Mutating a helical minibinder against a Bacteroidota transcriptional regulator

The target was a transcriptional regulator from Bacteroidota, possibly a single domain of it: MEGESDFISIPEDEVLFKKQYYSIGEVSAMFQLNTSLLRYWETEFDILKPRKNRKGDRHFRPEDIKNLYLIHHLLRQRKYTIEGAKDYLKKNKSKAQQNFELIQRLQKLKGFLLELKAGL

The starting binder had 92 residues: NLEKVLANLDYLNKEEIEALFNFVKSLKKEMKKLRKQMRKKLRRLKKKLKSEKDQKEIKKIEKQLKRLEKEDKFLEKLIKKLDKQRKKEAAQ

The site lay mainly along a target helix bearing Leu102, Leu106, Leu109, Leu113 and Leu116. Binder helices 2 and 3 lay against these leucines, while helix 1 reached the target's polar Asn92, Lys95, Gln98 and Asn99. All structures and outcomes here were computed, and none was measured. Each mutant was built on, and compared with, the best design so far, called the working design.

The first mutant, p.Tyr11Leu, changed a helix 1 residue that rested on target Asn92 and Lys95 and made a backbone hydrogen bond to Arg78. Predicted binding was stronger, and this became the working design. Leucine kept those contacts and added target Ala96, while binder Glu16 gained a hydrogen bond to target His73. The smaller side chain may have let the surfaces settle closer.

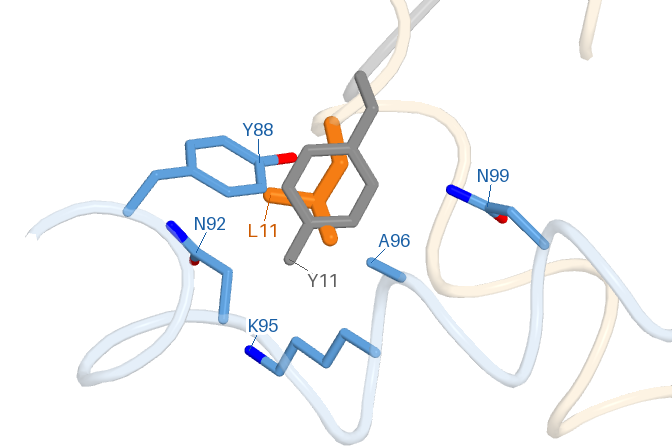
p.Tyr11Leu near target Asn92, Lys95 and Ala96, with the old side chain gray, the new one orange and target residues blue. Throughout, dashed lines are the polar contacts of just the one model drawn; some don't hold up in repeat predictions, and the text doesn't count them.

In p.Leu2Arg, the residue replaced was a helix 1 leucine with no steady target contact. Predicted affinity was essentially unchanged. The arginine lay near target Arg105, but this exposed end of the helix apparently tolerated the like charges.

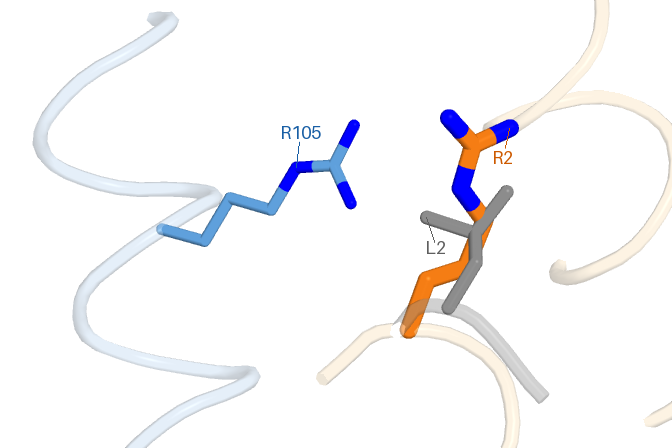
p.Leu2Arg beside target Arg105.

The mutation p.Glu30Ser shortened a helix 2 residue that only grazed target Leu113 and Lys117. The modelled interaction held level. Serine made no lasting contact, suggesting that the glutamate had contributed little.

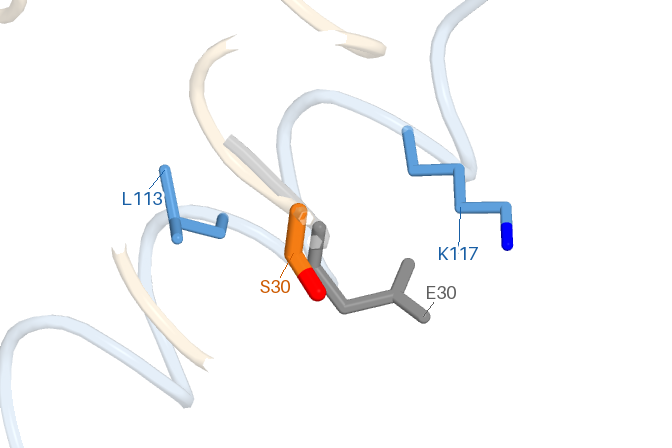
p.Glu30Ser with target Leu113 and Lys117.

Three mutations came together in p.Phe23Tyr/p.Leu34Ser/p.Gln64Trp. In helix 2, Phe23 had touched target Leu106, Gln107 and Lys110, and Leu34 had covered Leu113, Leu116, Lys117 and Leu120; Gln64 in helix 3 had met target Leu116. Predicted binding was weaker. Tyr23 retained only Lys110, and Ser34 hardly reached the leucines, although Trp64 added target Phe112. Lost hydrophobic packing was a likely cause, but no single mutation could be blamed.

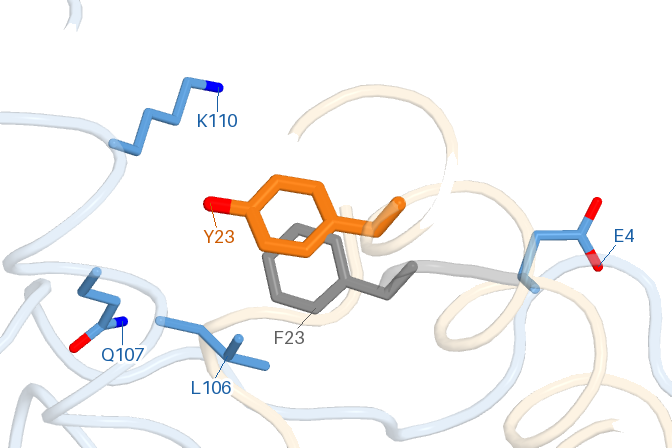
p.Phe23Tyr with target Leu106, Gln107 and Lys110.

With p.Glu30Arg, the helix 2 glutamate at the edge of target Leu113 and Lys117 had its charge reversed. Predicted affinity stayed about the same. Arginine touched target Met1 and formed a salt bridge with Glu4. Exposed salt bridges often yield little because water competes for both charges, and position 30 seemed indifferent to charge.

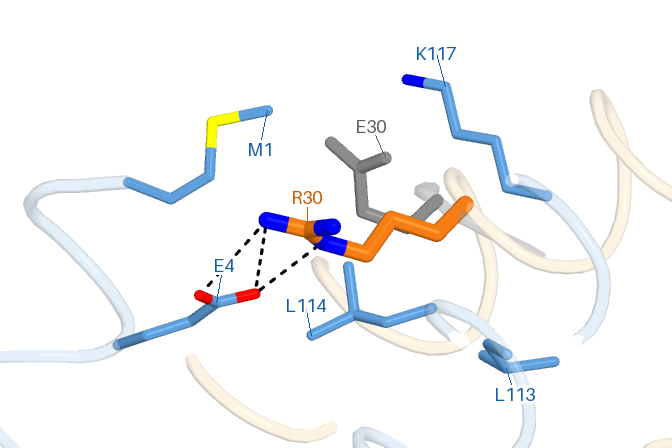
p.Glu30Arg with target Met1, Glu4, Leu113 and Lys117.

The mutant p.Leu9Phe/p.Lys41Leu/p.Leu78Val altered each helix. Leu9 had brushed target Asn99 and Leu102, Lys41 had brushed Gly119 and Leu120, and Leu78 had packed against Leu102 and Leu106. There was no appreciable change in predicted binding. Phe9 settled on target Leu102, Leu41 remained marginal and Val78 lost Leu106, so a gain and a loss may have cancelled.

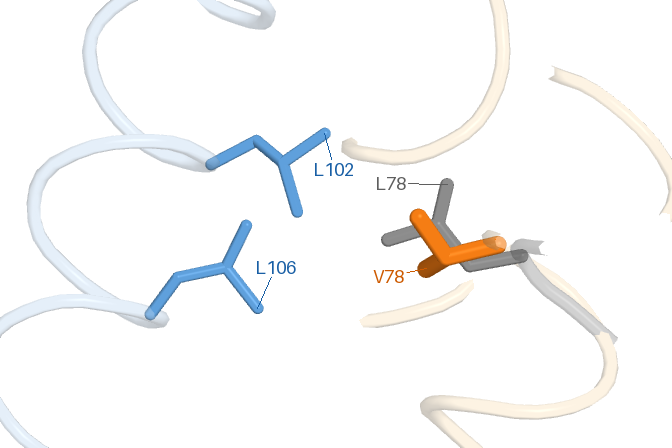
p.Leu78Val with target Leu102 and Leu106.

In p.Asn8Gln, one methylene was added to a helix 1 residue that lay against target Lys95 and made a backbone hydrogen bond to Asn99. The modelled interaction got weaker. Glutamine kept both contacts, so they did not explain the loss; the shorter amide may simply have fitted better.

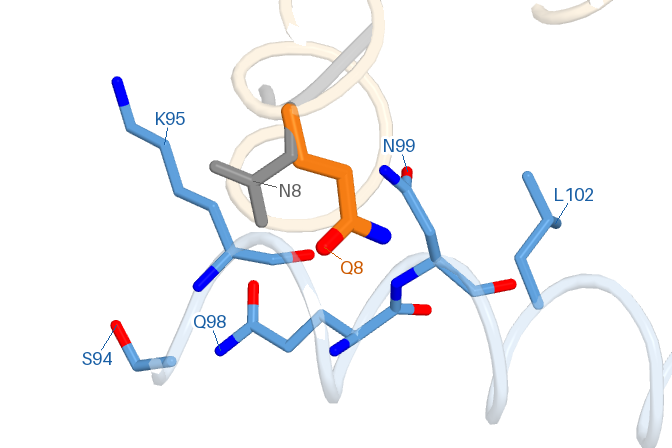
p.Asn8Gln near target Lys95, Gln98 and Asn99, with the old binder laid onto the new pose.

The single mutation p.Phe23Met removed the helix 2 ring that contacted target Leu106, Gln107 and Lys110. Predicted affinity was higher, and the mutation joined the working design. Methionine kept Leu106 and reached target Phe7, while binder Leu20 also came onto Leu106. A flexible hydrophobic chain probably fitted between these two parts of the target better than a rigid ring.

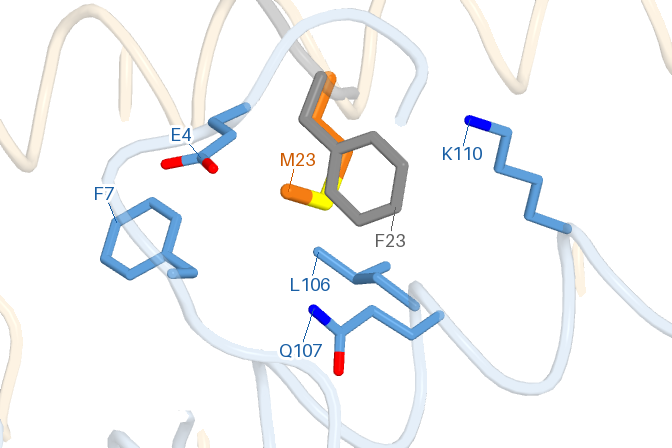
p.Phe23Met with target Phe7, Leu106, Gln107 and Lys110.

Next, p.Val5Leu enlarged a helix 1 residue resting on target Leu102. Predicted binding was much as before, and the mutant was set aside. Leucine also reached target Glu101, but a charged neighbour presumably offered little further hydrophobic burial.

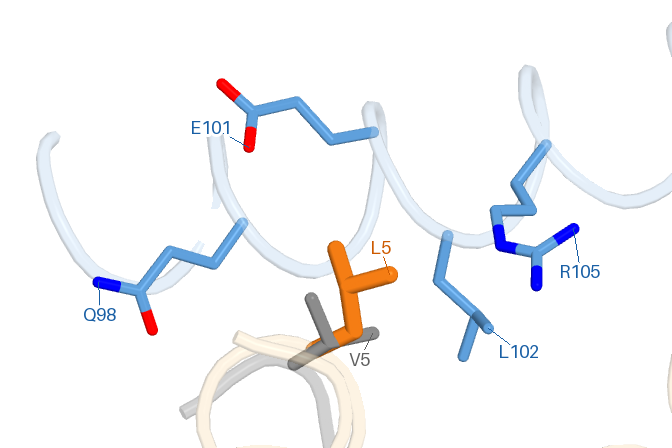
p.Val5Leu with target Glu101 and Leu102.

In p.Leu2Ala/p.Leu12Thr/p.Glu71Thr, Leu2 had by now been grazing target Arg105, and Leu12, in the loop after helix 1, had lain on Asn99. Glu71 in helix 3 had formed a salt bridge with target Arg105 and touched Leu109. Predicted affinity was far lower. Ala2 remained marginal, Thr12 left Asn99, and Thr71 kept Leu109 without the salt bridge. Binder Asn8 also lost its contacts with target Lys95, Gln98 and Asn99, which a new salt bridge from binder Asp10 to Lys95 did not offset. Positions 12 and 71 were both plausible causes.

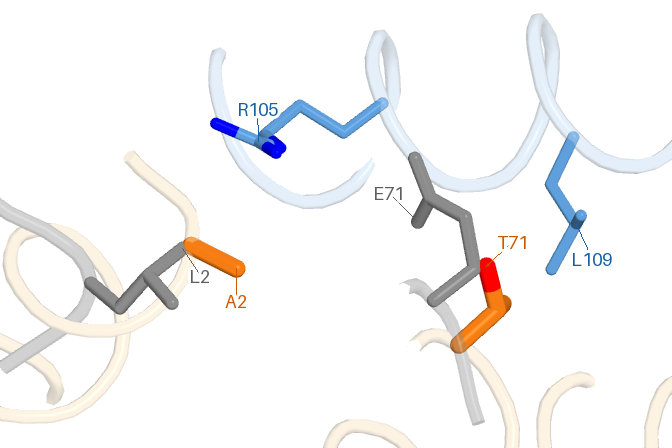
p.Glu71Thr and p.Leu2Ala with target Arg105 and Leu109.

The mutation p.Leu20Phe put a ring in place of a helix 2 leucine that touched target Leu106. The modelled interaction got much weaker. Phenylalanine added target Leu102 and Ile103, and binder Glu16 found new polar partners, but the backbone hydrogen bonds from binder Asn8 and Leu11 to the target disappeared. The extra bulk probably pushed helix 1 out of place.

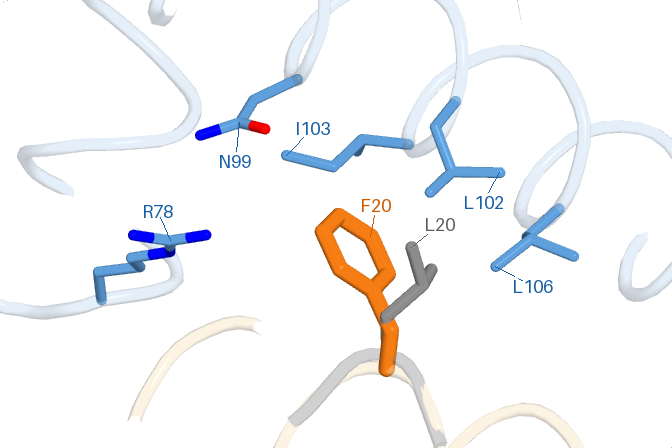
p.Leu20Phe among target Leu102, Ile103 and Leu106, with the old binder laid onto the new pose.

With p.Leu75Asp, a charge replaced the helix 3 leucine lying against target Leu109. Predicted binding was weaker. Aspartate only skimmed target Leu106 and Leu109, and binder Leu34 lost target Leu120. A carboxylate is costly to strip of water, and these leucines offered it no polar partner, which likely accounted for the loss.

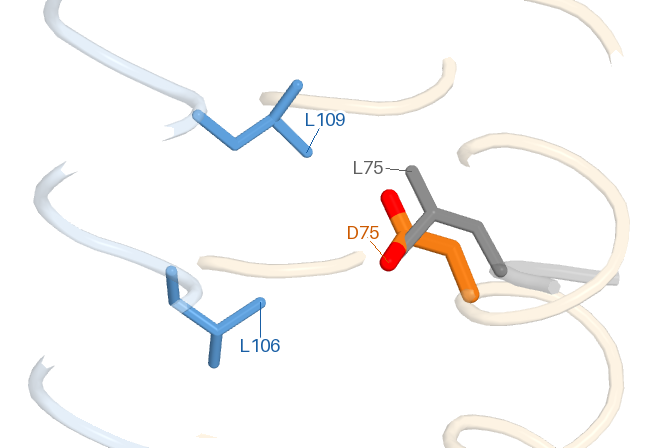
p.Leu75Asp with target Leu106 and Leu109.

In p.Lys4Leu, the helix 1 lysine being replaced had made only glancing contact with target Gln98. Predicted affinity was much lower. Leucine was similarly peripheral, near target Gln98 and Glu101, yet binder Ala19 and Met23 both lost target Phe7. The local contacts did not explain so large an effect.

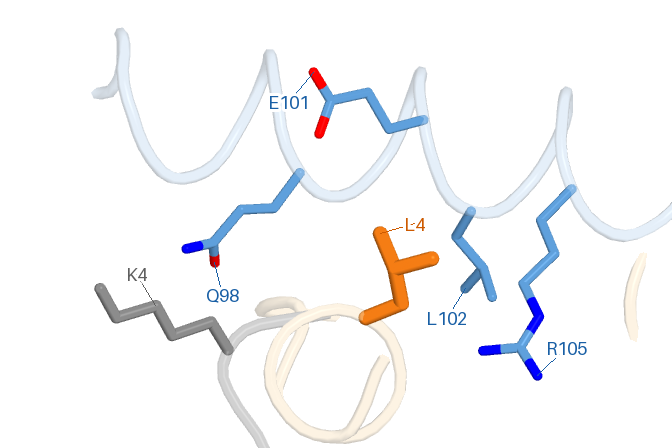
p.Lys4Leu near target Gln98 and Glu101, with the old binder laid onto the new pose.

All of p.Ala19Gly/p.Met23Phe/p.Leu34Trp fell in helix 2. Ala19 and Met23 had shared target Phe7, Met23 had also touched Leu106, and Leu34 had spanned Leu113, Leu116, Lys117 and Leu120. Predicted binding was far weaker. Neither Gly19 nor Phe23 held Phe7, and Trp34 kept only Lys117. The return to Phe23 undid an earlier gain, while glycine's poor helix propensity and tryptophan's bulk may have added to the cost.

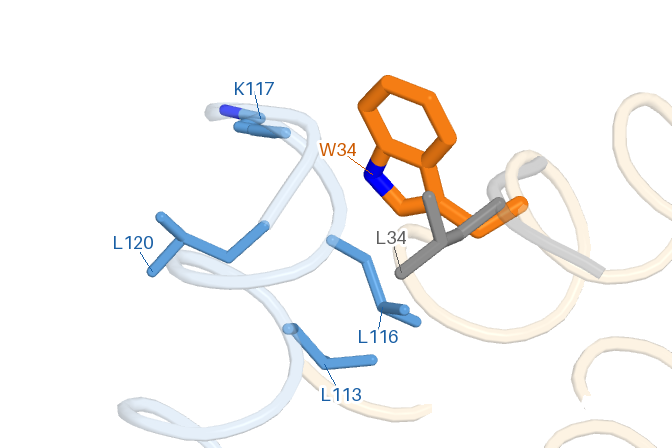
p.Leu34Trp with target Leu113, Leu116, Lys117 and Leu120.

The mutant p.Leu9Tyr/p.Ala19Ile/p.Arg67Phe again altered each helix. Leu9 had lightly touched target Asn99 and Leu102, Ala19 had rested on Phe7, and Arg67 on Phe112. The modelled interaction weakened greatly. The binder shifted on the target: Tyr9 met target Leu70, Ile19 lost Phe7, and the backbone hydrogen bonds of binder Asn8 and Leu11 broke, though Phe67 stayed on target Phe112. Crowding at position 9 or 19 was a possible, untested cause.

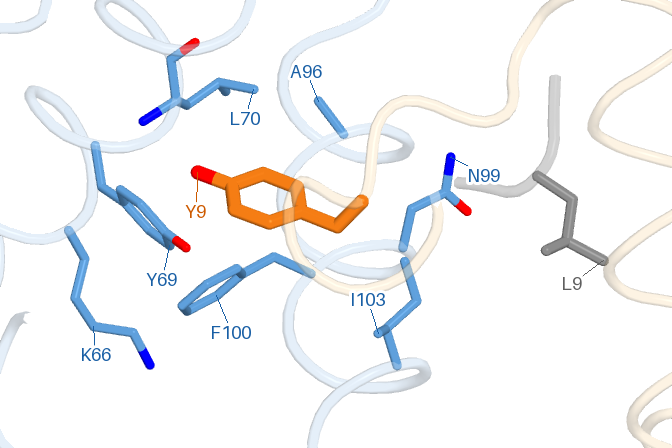
p.Leu9Tyr with target Leu70, Asn99 and Ile103, with the old binder laid onto the new pose.

In p.Val5Leu/p.Leu12Phe/p.Glu76Lys, Val5 of helix 1 had touched target Leu102 and the loop residue Leu12 had touched Asn99, whereas Glu76 of helix 3 had no steady partner on the target. Predicted affinity was higher, and all three mutations entered the working design. Leu5 again added target Glu101, Phe12 added Ile103, and Lys76 stayed clear. Binder Leu6 gained target Leu102, and binder Leu20 moved from target Leu106 to Phe7. Since p.Val5Leu alone had been neutral, packing by Phe12 was an attractive explanation, although it was never isolated.

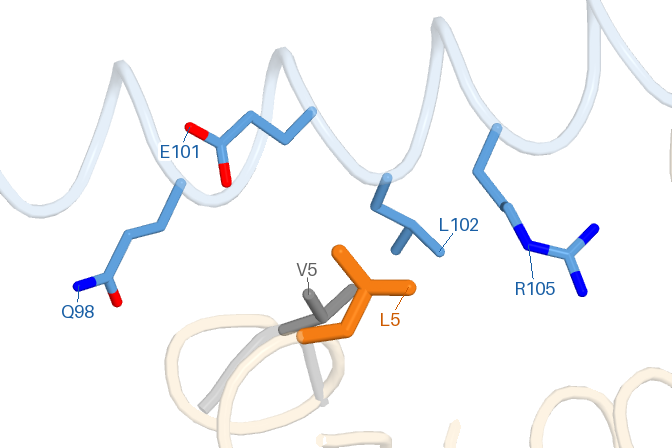
p.Val5Leu with target Gln98, Glu101, Leu102 and Arg105.

The mutation p.Gln55Glu added a charge to helix 3 where the glutamine had no lasting target contact. Predicted binding barely moved. Glutamate made no contact either, consistent with a position outside the interface.

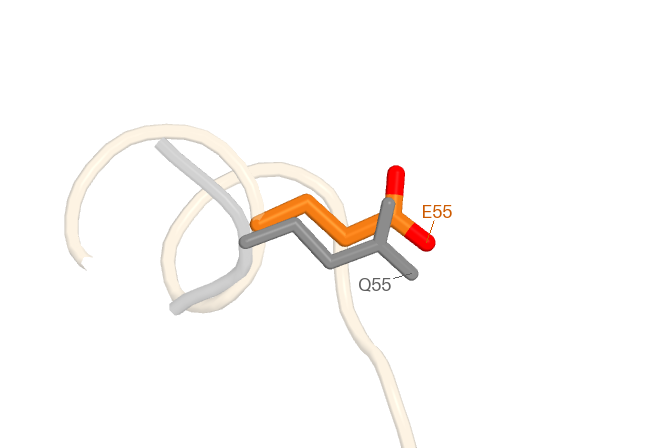
p.Gln55Glu, with no target residue close enough to be drawn.

In p.Leu6Lys/p.Met23Glu/p.Phe74Trp, Leu6 of helix 1 had contacted target Leu102, Met23 of helix 2 had contacted Gly3, Phe7 and Leu106, and Phe74 of helix 3 had contacted Leu102 and Arg105. Predicted affinity fell sharply. Lys6 and Glu23 lost their hold on the target, and binder Glu16 lost target Phe7 and its hydrogen bond to His73, although Trp74 added Leu106. Charges facing hydrophobic surface were the likely problem, but their separate effects were unknown.

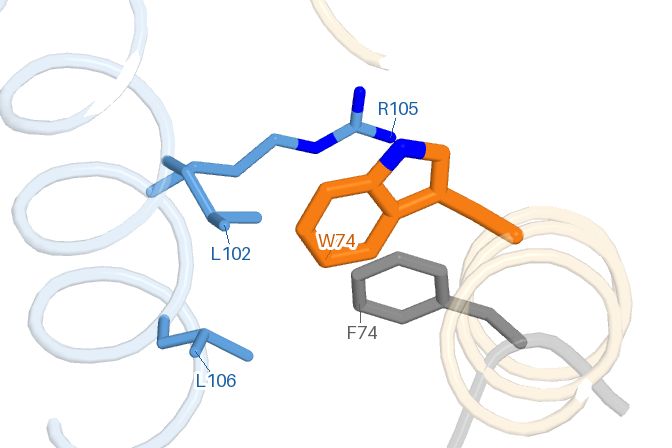
p.Phe74Trp with target Leu102, Arg105 and Leu106.

With p.Gln37Met, a helix 2 residue lying on target Leu120 became more hydrophobic. The modelled interaction was about as strong as before. Methionine kept the same contact, and the target's terminal residue was perhaps too exposed to reward the change.

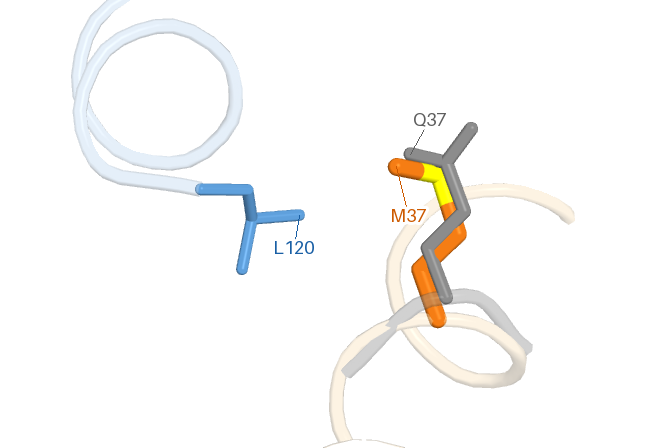
p.Gln37Met beside target Leu120.

The best design overall carried p.Val5Leu/p.Tyr11Leu/p.Leu12Phe/p.Phe23Met/p.Glu76Lys. Its predicted binding was far stronger than that of the starting binder, and its interface was modelled with confidence. Its sequence was: NLEKLLANLDLFNKEEIEALFNMVKSLKKEMKKLRKQMRKKLRRLKKKLKSEKDQKEIKKIEKQLKRLEKEDKFLKKLIKKLDKQRKKEAAQ

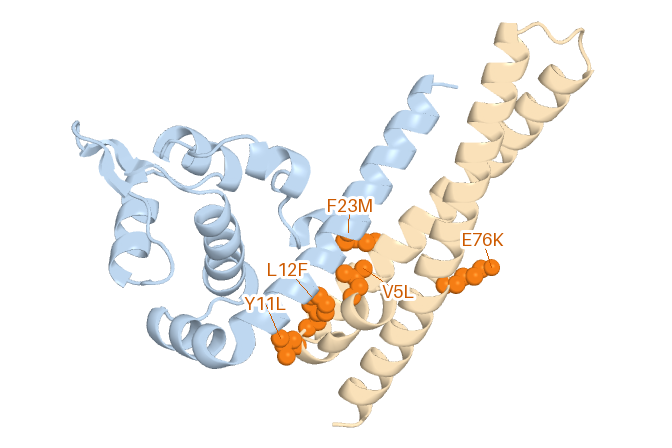
The whole final complex, with the target pale blue, the binder pale orange and side chains that differ from the start as orange spheres.

The predictions favored continuous hydrophobic cover for the target's leucine stripe. Binder Leu5, Leu6, Phe74 and Leu78 covered target Leu102; binder Val24, Leu27, Met31 and Leu75 continued over Leu106 and Leu109; and binder Leu34, Met38 and Leu68 served the end around Phe112, Leu113 and Leu116. Toward target Phe7, the preferred binder residues were a flexible methionine at 23, leucine at 20 and, less certainly, a small alanine at 19. Leucine was favored over tyrosine at binder position 11, and the best design had phenylalanine at 12 against target Ile103.

At the polar margin, the predictions favored the short amide of binder Asn8 beside target Lys95, Gln98 and Asn99. The best design also paired binder Glu16 with target His73 and Arg78, and binder Glu71 with target Arg105, though neither glutamate was tested alone. The changes to avoid were a ring at binder position 20, aspartate at 75, glutamine at 8 and, for unclear reasons, leucine at 4. Combined mutants also argued against charges at 6 and 23 and against serine or tryptophan at 34. Single changes at binder positions 2, 30, 37 and 55 mattered little, and added contacts were no guarantee of stronger predicted binding, especially when the backbone hydrogen bonds of helix 1 were lost.